# Side-chain swaps in a nanobody directed at a cyanobacterial Crp/Fnr family regulator

The starting design is a 125-residue nanobody (VHH) modelled against a mostly helical site on a Crp/Fnr family transcriptional regulator from Cyanobacteriota. The target sequence may represent a single domain. All structures and all effects on binding described here are computed, not measured.

Target: MTVSSANVPAIAIEAIVQRIFAFRQITPLDRRLLKSAMLSANRLNEKDRCQINRVHQGIQDGLILVVE

Starting design: QVQLQESGGGLVQPGGSLRLSCAASGFTSRNYIIGWFRQAPGKEREFVAASISSLGNTNYADSVKGRFTISTDNAKNTVYLQMNSLNSGDTAVYYCAATDNPFVSANLASNYNYWGQGTQVTVSS

Here is the predicted structure of the unmutated complex.
């Protein structure tokens, strides 16, 4: 199931991150959505950067399972 | 073509400092992990430190926390590893590695697609 990311707002990143932590997993869809948001250069504000950093740290700490 | 080149290795006395550099080129995205690994003779390659070049997020192995600092110069596509308070357990070949998947465990060598040739760090007794 693919979500169009052409106009994904900054608020959507927080919702994606919350779901990742709730399920303690990051899926291929989650990774595509976050990557798309990161590539939208001038739209990654400090709050969203912190949320993405939480995901990276959660993966490194073993709190989030990377699902393939 | 992604290319990684380490430099800055050498011989250093216990308690000394050394700064390693990893020059990266050929990436098509700014969202990648650059990590440092090391391998001592007769041992498996082990994780040292990593950063995500576009976000500045860093991660360290417990054995180097407080002594090593990773930093980046995004304008030069270069990652630095400042190594302080070196001891004999730090003697190894240090490798720079990279992956273009920013959402993987940085401490697993199997997640890295690109590797440099390595630079020798020797802490003499």
């Amino acid at each position: 199931m693919t979500v169009s990311s052409a106009n994904v707002p900054a608020i959507a990143i927080e919702a994606i991150v919350q779901r990742i932590f709730a399920f303690r997993q990051i899926t291929p869809l989650d990774r595509r959505l976050l990557k798309s948001a990161m590539l939208s250069a001038n739209r990654l504000n400090e709050k969203d950067r912190c949320q993405i950093n939480r995901v990276h740290q959660g993966i490194q700490d073993g709190l989030i399972l990377v699902v393939e | 073509q992604v290319q990684l080149q380490e430099s800055g290795g050498g011989l250093v006395q216990p308690g000394g400092s050394l700064r390693l550099s990893c020059a990266a080129s050929g990436f098509t995205s700014r969202n990648y992990i650059i990590g440092w690994f090391r391998q001592a003779p007769g041992k498996e390659r082990e994780f040292v430190a990593a950063s995500i070049s576009s976000l500045g997020n860093t991660n360290y192995a417990d054995s180097v926390k407080g002594r090593f600092t990773i930093s980046t110069d995004n304008a030069k596509n270069t990652v630095y590893l400042q190594m302080n308070s070196l001891n004999s357990g730090d003697t190894a070949v240090y490798y720079c590695a990279a992956t273009d998947n920013p959402f993987v465990s940085a401490n697993l060598a199997s997640n890295y697609n690109y590797w440099g040739q390595g630079t020798q760090v020797t802490v003499s007794s």

Residues are numbered sequentially along each chain, without an antibody numbering scheme. From CDR3, the binder's F103 lies among target residues I26, R31, L34, K35, M38, I52, V55, H56 and I59. Beside it, P102 rests on target K35 and makes a backbone hydrogen bond to target H56, while the backbones of V104 and A106 bond to target Q60. In CDR2, the binder's I52 touches target H56, L55 touches target M38 and R49, N57 touches target N53, and N59 touches target Q60. From CDR1, N31 meets target M38.

Each round applies one or more swaps to the running best and is compared with it. Swapped residues always belong to the binder.

## 1. N59→Y + F103→Y

Tyrosine replaces both N59 in CDR2, which lies against target Q60, and F103 in CDR3, which sits among largely nonpolar target side chains. The variant scores below the starting design and is set aside. It cannot be placed reliably on the target, so its contacts are unknown. A hydroxyl at 103 may be costly to bury, but the effects of the two swaps cannot be separated.

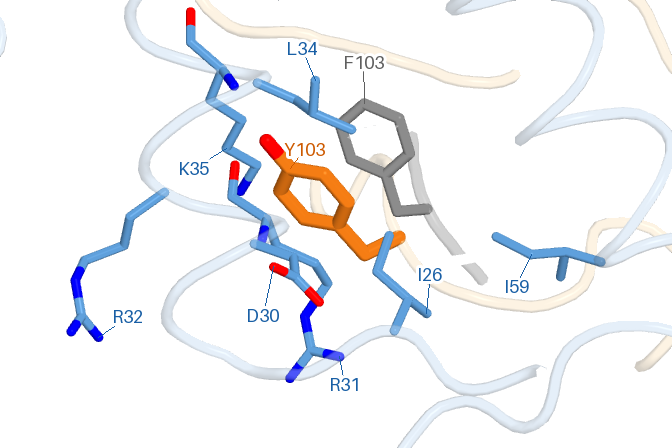
F103→Y, with the variant laid onto the earlier design's pose, showing the old side chain in gray, the new one in orange, and target residues including I26, R31, L34 and I59 in blue. Dashes in these pictures mark polar contacts in a single prediction; the discussion ignores those that don't recur across predictions.

## 2. F103→I

Here F103 alone changes, trading the ring that contacts target I26, L34, M38 and their neighbors for a branched aliphatic group. The modelled interaction gets weaker, and the starting design is retained. Again no dependable binding arrangement emerges. Nonpolar character alone seems insufficient, perhaps because the shorter isoleucine cannot span the surface that the ring covers.

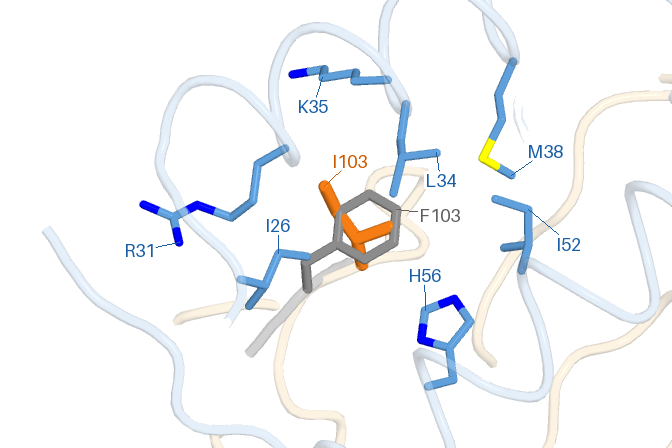
F103→I near target I26, L34, M38, I52 and H56.

## 3. F103→Q

Glutamine puts a flexible, polar side chain where F103 meets the same nonpolar cluster. The swap is computed to be unfavorable and is dropped. The position of this variant on the target is also uncertain. Taken with the isoleucine result, this suggests that the site depends on a large, flat hydrophobic group.

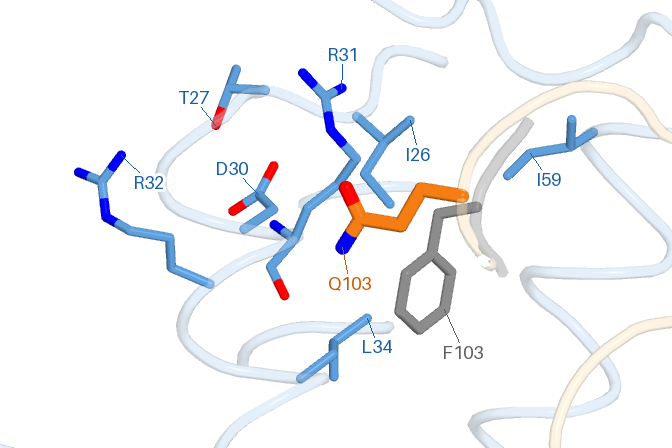
F103→Q, with the variant laid onto the earlier design's pose, near target I26, R31, L34 and I59.

## 4. S105→Q

S105 in CDR3 only grazes target I59 and Q60, and glutamine lengthens the side chain while keeping it polar. This variant is predicted to bind better and becomes the running best. Q105 brushes the same residues and also reaches target G62. The added reach may help cover the edge of the site, although such light contacts offer only a partial explanation.

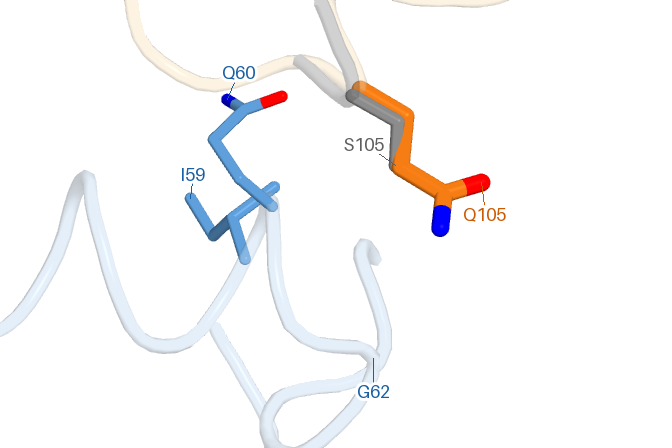
S105→Q beside target I59, Q60 and G62.

## 5. N31→Q

In CDR1, N31 rests against target M38, and the swap extends its amide by one methylene. The change is predicted to be tolerated, with essentially no gain or loss, so the running best keeps N31. Q31 touches target M38 just as asparagine does. This contact apparently accommodates a neutral amide of either length.

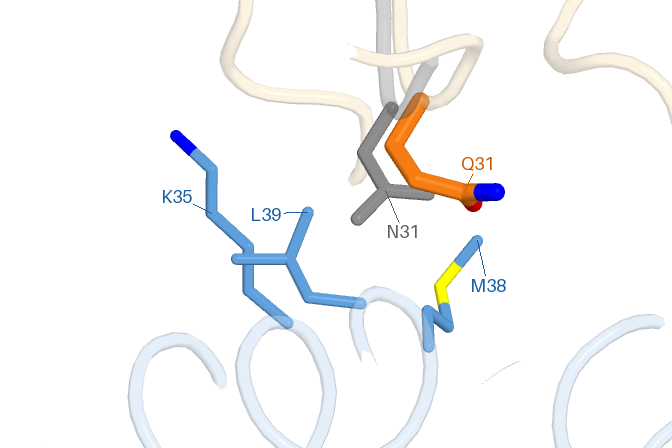
N31→Q near target K35, M38 and L39.

## 6. N31→D + A106→E

Acidic residues replace N31, next to target M38, and A106 in CDR3, whose backbone bonds to target Q60. The pair is predicted to be damaging and is not carried forward. No trustworthy placement is obtained from which to read contacts. Either carboxylate could lose water without finding a positive partner, but neither swap can be singled out.

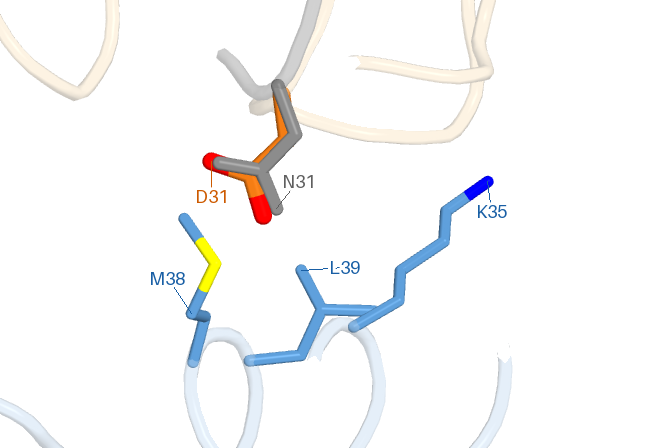
N31→D near target K35, M38 and L39.

## 7. N57→S

N57 in CDR2 lies against N53 on a target helix, and serine offers a smaller polar group. The modelled interaction gets much stronger, making this the new running best. S57 now touches target H56. Nearby, the binder's L55 gains contact with target L44 and exchanges its packing against target N53 for a backbone hydrogen bond, while P102 stops packing against target H56. The smaller side chain probably lets CDR2 settle more comfortably along the helix.

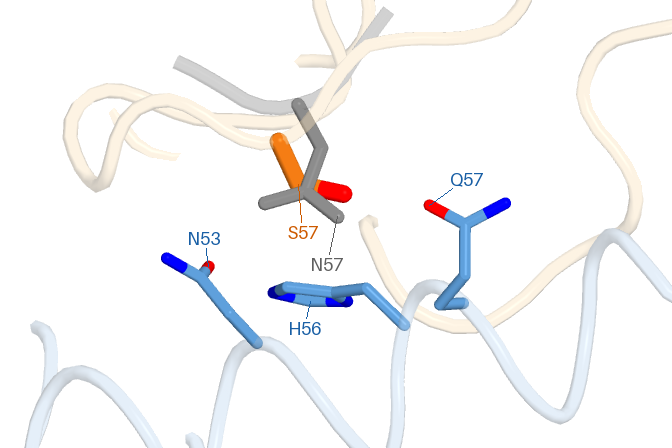
N57→S alongside target N53, H56 and Q57.

## 8. L55→Y

L55 in CDR2 contacts target M38, L44, R49 and I52, and its backbone bonds to target R49 and N53. With tyrosine in its place, the design scores far below the running best, and leucine stays. Y55 loses the contact with target I52 and the bond to R49. New hydrogen bonds, from S57 to target N53 and from Q105 to the backbone of target I59, do not compensate. The rigid ring likely fits this patch less closely than leucine does.

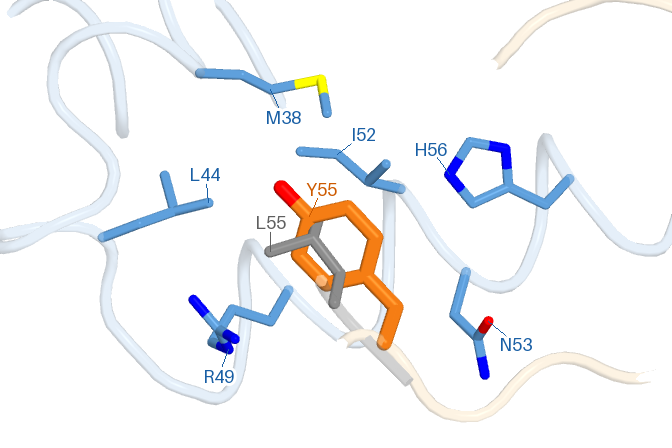
L55→Y among target M38, L44, R49, I52 and N53.

## 9. I52→L + S57→V

Both swaps fall in CDR2, where the binder's I52 touches target H56 and Q60, and S57 touches target H56. The combination is computed to be strongly unfavorable and is discarded. L52 keeps only the H56 contact, and V57 moves against target N53. In addition, L55 loses target L44 and F103 loses target K35. Altered branching at 52 or a bulkier, nonpolar group at 57 could each displace the loop, and this round does not distinguish between them.

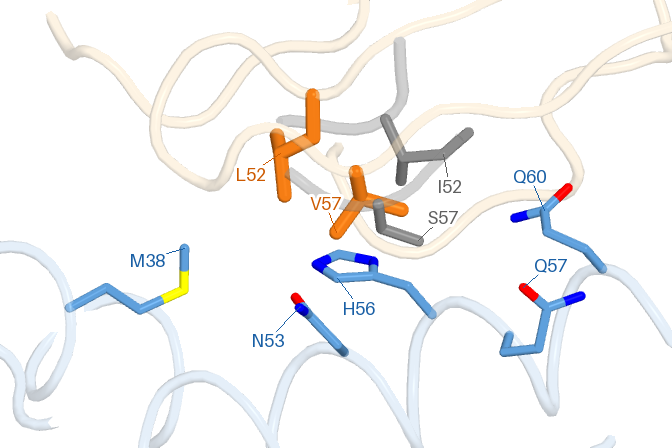
S57→V and I52→L near target N53, H56, Q57 and Q60.

## 10. Q105→T

In the running best, Q105 lies against target I59, and threonine shortens this side chain. The variant is predicted to bind worse, so Q105 is retained. T105 makes only glancing contact with target I59 and Q60, much like the original serine. Both short residues fare worse than glutamine, which suggests that length matters here.

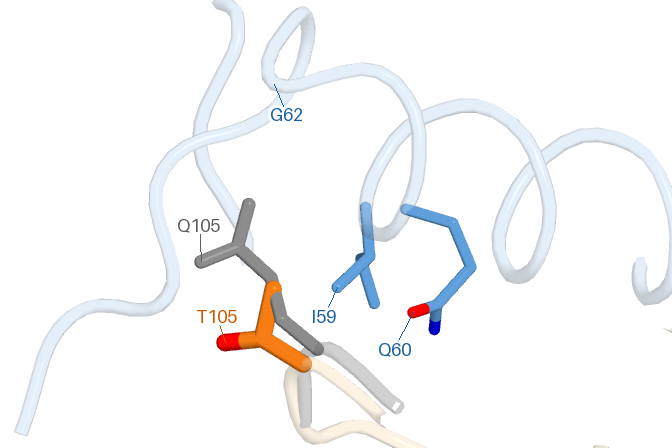
Q105→T beside target I59, Q60 and G62.

## 11. A106→N

A106 engages target Q60 through its backbone, and asparagine adds an amide beside that bond. The swap is predicted to be severely damaging and is not kept. N106 preserves the backbone bond and both packs against and hydrogen-bonds to target Q60, while Q105 bonds to the backbone of target I59. In CDR2, however, the binder's I52 loses target Q60, and L55 loses target L44 and its backbone bond to target N53. The local gains appear to come at the expense of how CDR2 sits.

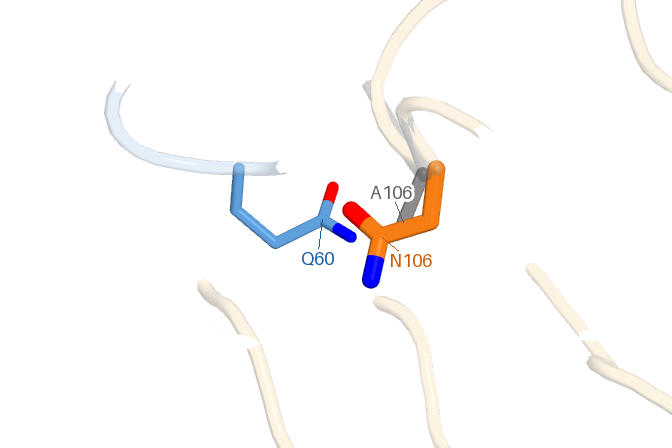
A106→N next to target Q60.

## 12. S53→E + N101→D

Carboxylates replace S53 in CDR2, which lightly brushes target M38, N53 and H56, and N101 in CDR3, which has no persistent target contact. The pair scores above the running best and takes its place, with both swaps carried forward.

D101 forms a salt bridge with target R31, whereas E53 has no stable partner. The binder's I33 gains target H56, its I52 loses target Q60, and L55 trades packing on target L44 and R49 for target N53. The binder's R30 also comes close to the like-charged target R43. The salt bridge is a plausible source of the gain, but neither swap is tested alone.

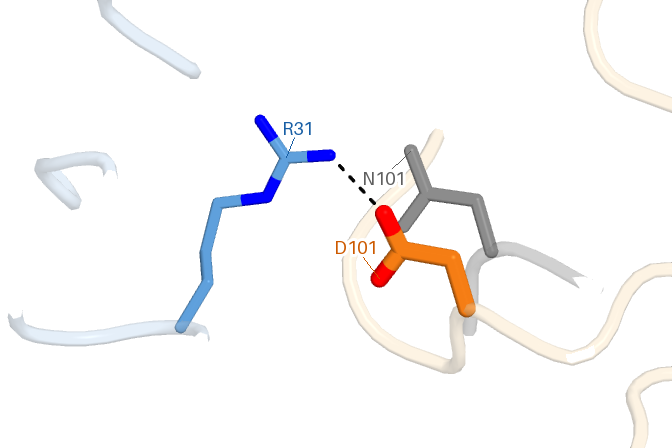
N101→D with target R31.

## 13. L55→P

L55 now contacts target M38, I52, N53 and H56, with a backbone bond to target R49. Proline shortens the side chain and constrains the backbone. The modelled interaction becomes much weaker, and the swap is dropped.

P55 touches target R49, I52, N53 and H56, but loses M38 and the backbone bond. Elsewhere, S54, P102 and F103 gain contacts with target H56, I33 loses its contact there, and S57 loses a hydrogen bond to target Q57. Proline probably reshapes the loop and cannot reach as far as leucine.

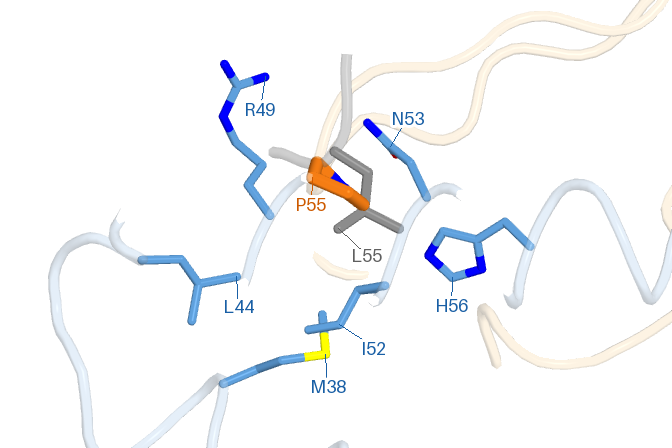
L55→P among target M38, R49, I52, N53 and H56.

## 14. D100→T

D100 in CDR3 makes no lasting contact with the target, and threonine replaces its charge with a neutral, β-branched group. The result is computed to be unfavorable, leaving the running best unchanged. T100 has no steady partner either, and the binder's R30 moves away from target R43. These contacts do not explain the loss, which may arise from the conformation of CDR3.

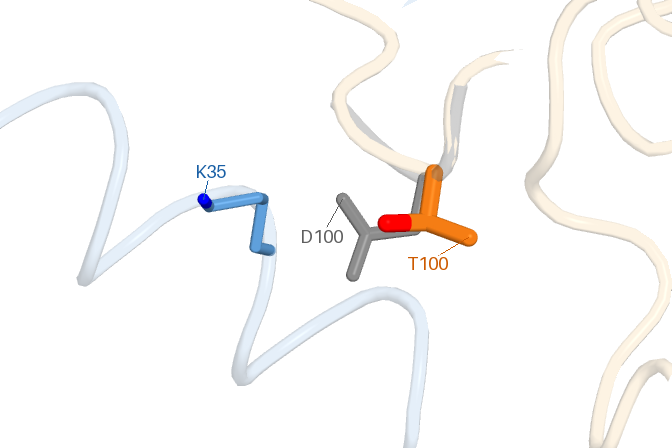
D100→T near target K35.

## 15. S57→N

S57 hydrogen-bonds to target Q57 in the running best, and this swap restores the starting residue. The variant is predicted to bind far worse, so serine remains. N57 bonds to target N53 and Q57 and touches target H56, yet these extra contacts bring no net benefit. As in round 7, serine is strongly preferred, consistent with limited room between CDR2 and the helix.

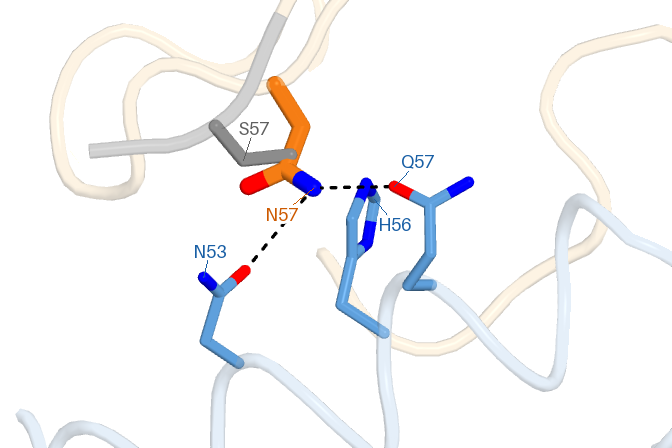
S57→N alongside target N53, H56 and Q57.

## 16. D100→S

D100, which has no steady target partner, is exchanged for a small, unbranched polar residue. The design scores about level with the running best, which keeps D100. S100 likewise stays free of the target. The negative charge therefore seems dispensable, and the penalty for threonine more likely reflects its branching.

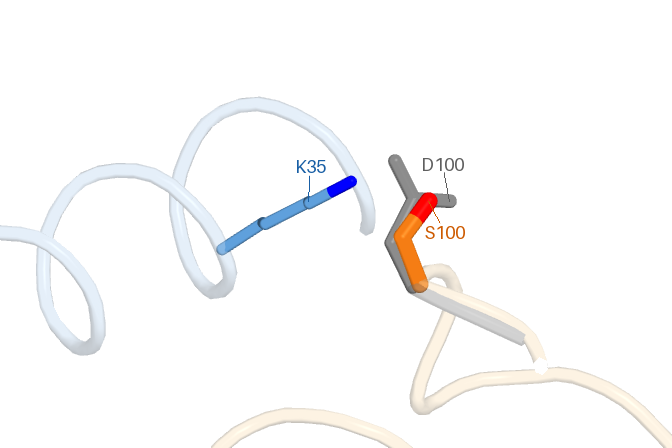
D100→S near target K35.

## 17. L55→F

Phenylalanine puts a nonpolar ring where L55 touches target M38, I52, N53 and H56 and bonds through its backbone to target R49. The swap is computed to be highly unfavorable and is not adopted. F55 retains target M38, I52 and N53, but loses H56 and the backbone bond. Tyrosine, proline and phenylalanine all forfeit that bond to R49, suggesting that leucine's shape lets side-chain packing and backbone bonding coexist.

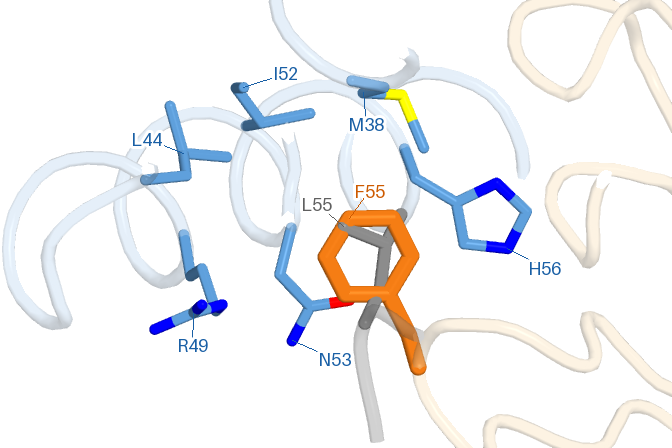
L55→F among target M38, R49, I52, N53 and H56.

## Resulting design

The overall best is the design from round 12, carrying S53→E + N57→S + N101→D + S105→Q. It is predicted to bind far better than the starting design, and its interface is modelled with confidence.

Final design: QVQLQESGGGLVQPGGSLRLSCAASGFTSRNYIIGWFRQAPGKEREFVAASIESLGSTNYADSVKGRFTISTDNAKNTVYLQMNSLNSGDTAVYYCAATDDPFVQANLASNYNYWGQGTQVTVSS

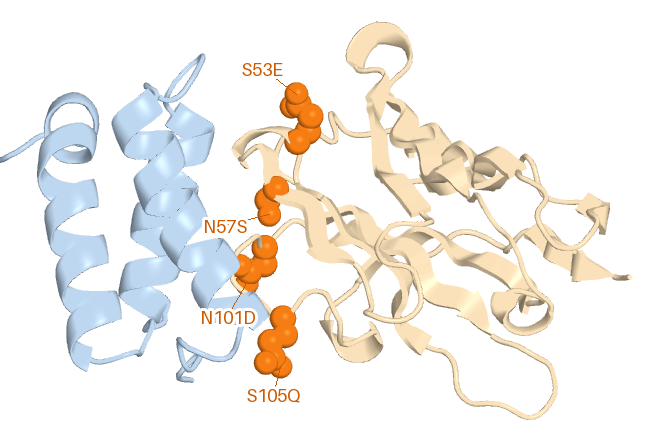
The whole final complex, with the target in pale blue, the binder in pale orange, and side chains that differ from the start as orange spheres.

## What the predictions favor at this target

The predictions favor an interface built around phenylalanine at binder position 103, set among target I26, L34, M38, I52, V55 and I59, with neither isoleucine nor glutamine an adequate substitute. Backbone bonds flank it, from P102 to target H56 and from V104 and A106 to target Q60. In CDR2, they favor leucine at 55, bonded through its backbone to target R49, and a small serine at 57, bonded to target Q57.

At the margins, glutamine is preferred to serine or threonine at binder position 105. Aspartate at 101 pairs with target R31, although its predicted benefit is seen only together with glutamate at 53. Position 31 accepts either amide, and position 100 accepts aspartate or serine.

The swaps to avoid are aromatic rings or proline at 55, asparagine at 57 or 106, and threonine at 100. Added hydrogen bonds are a poor guide here, since several variants gain them and are still predicted to bind much worse.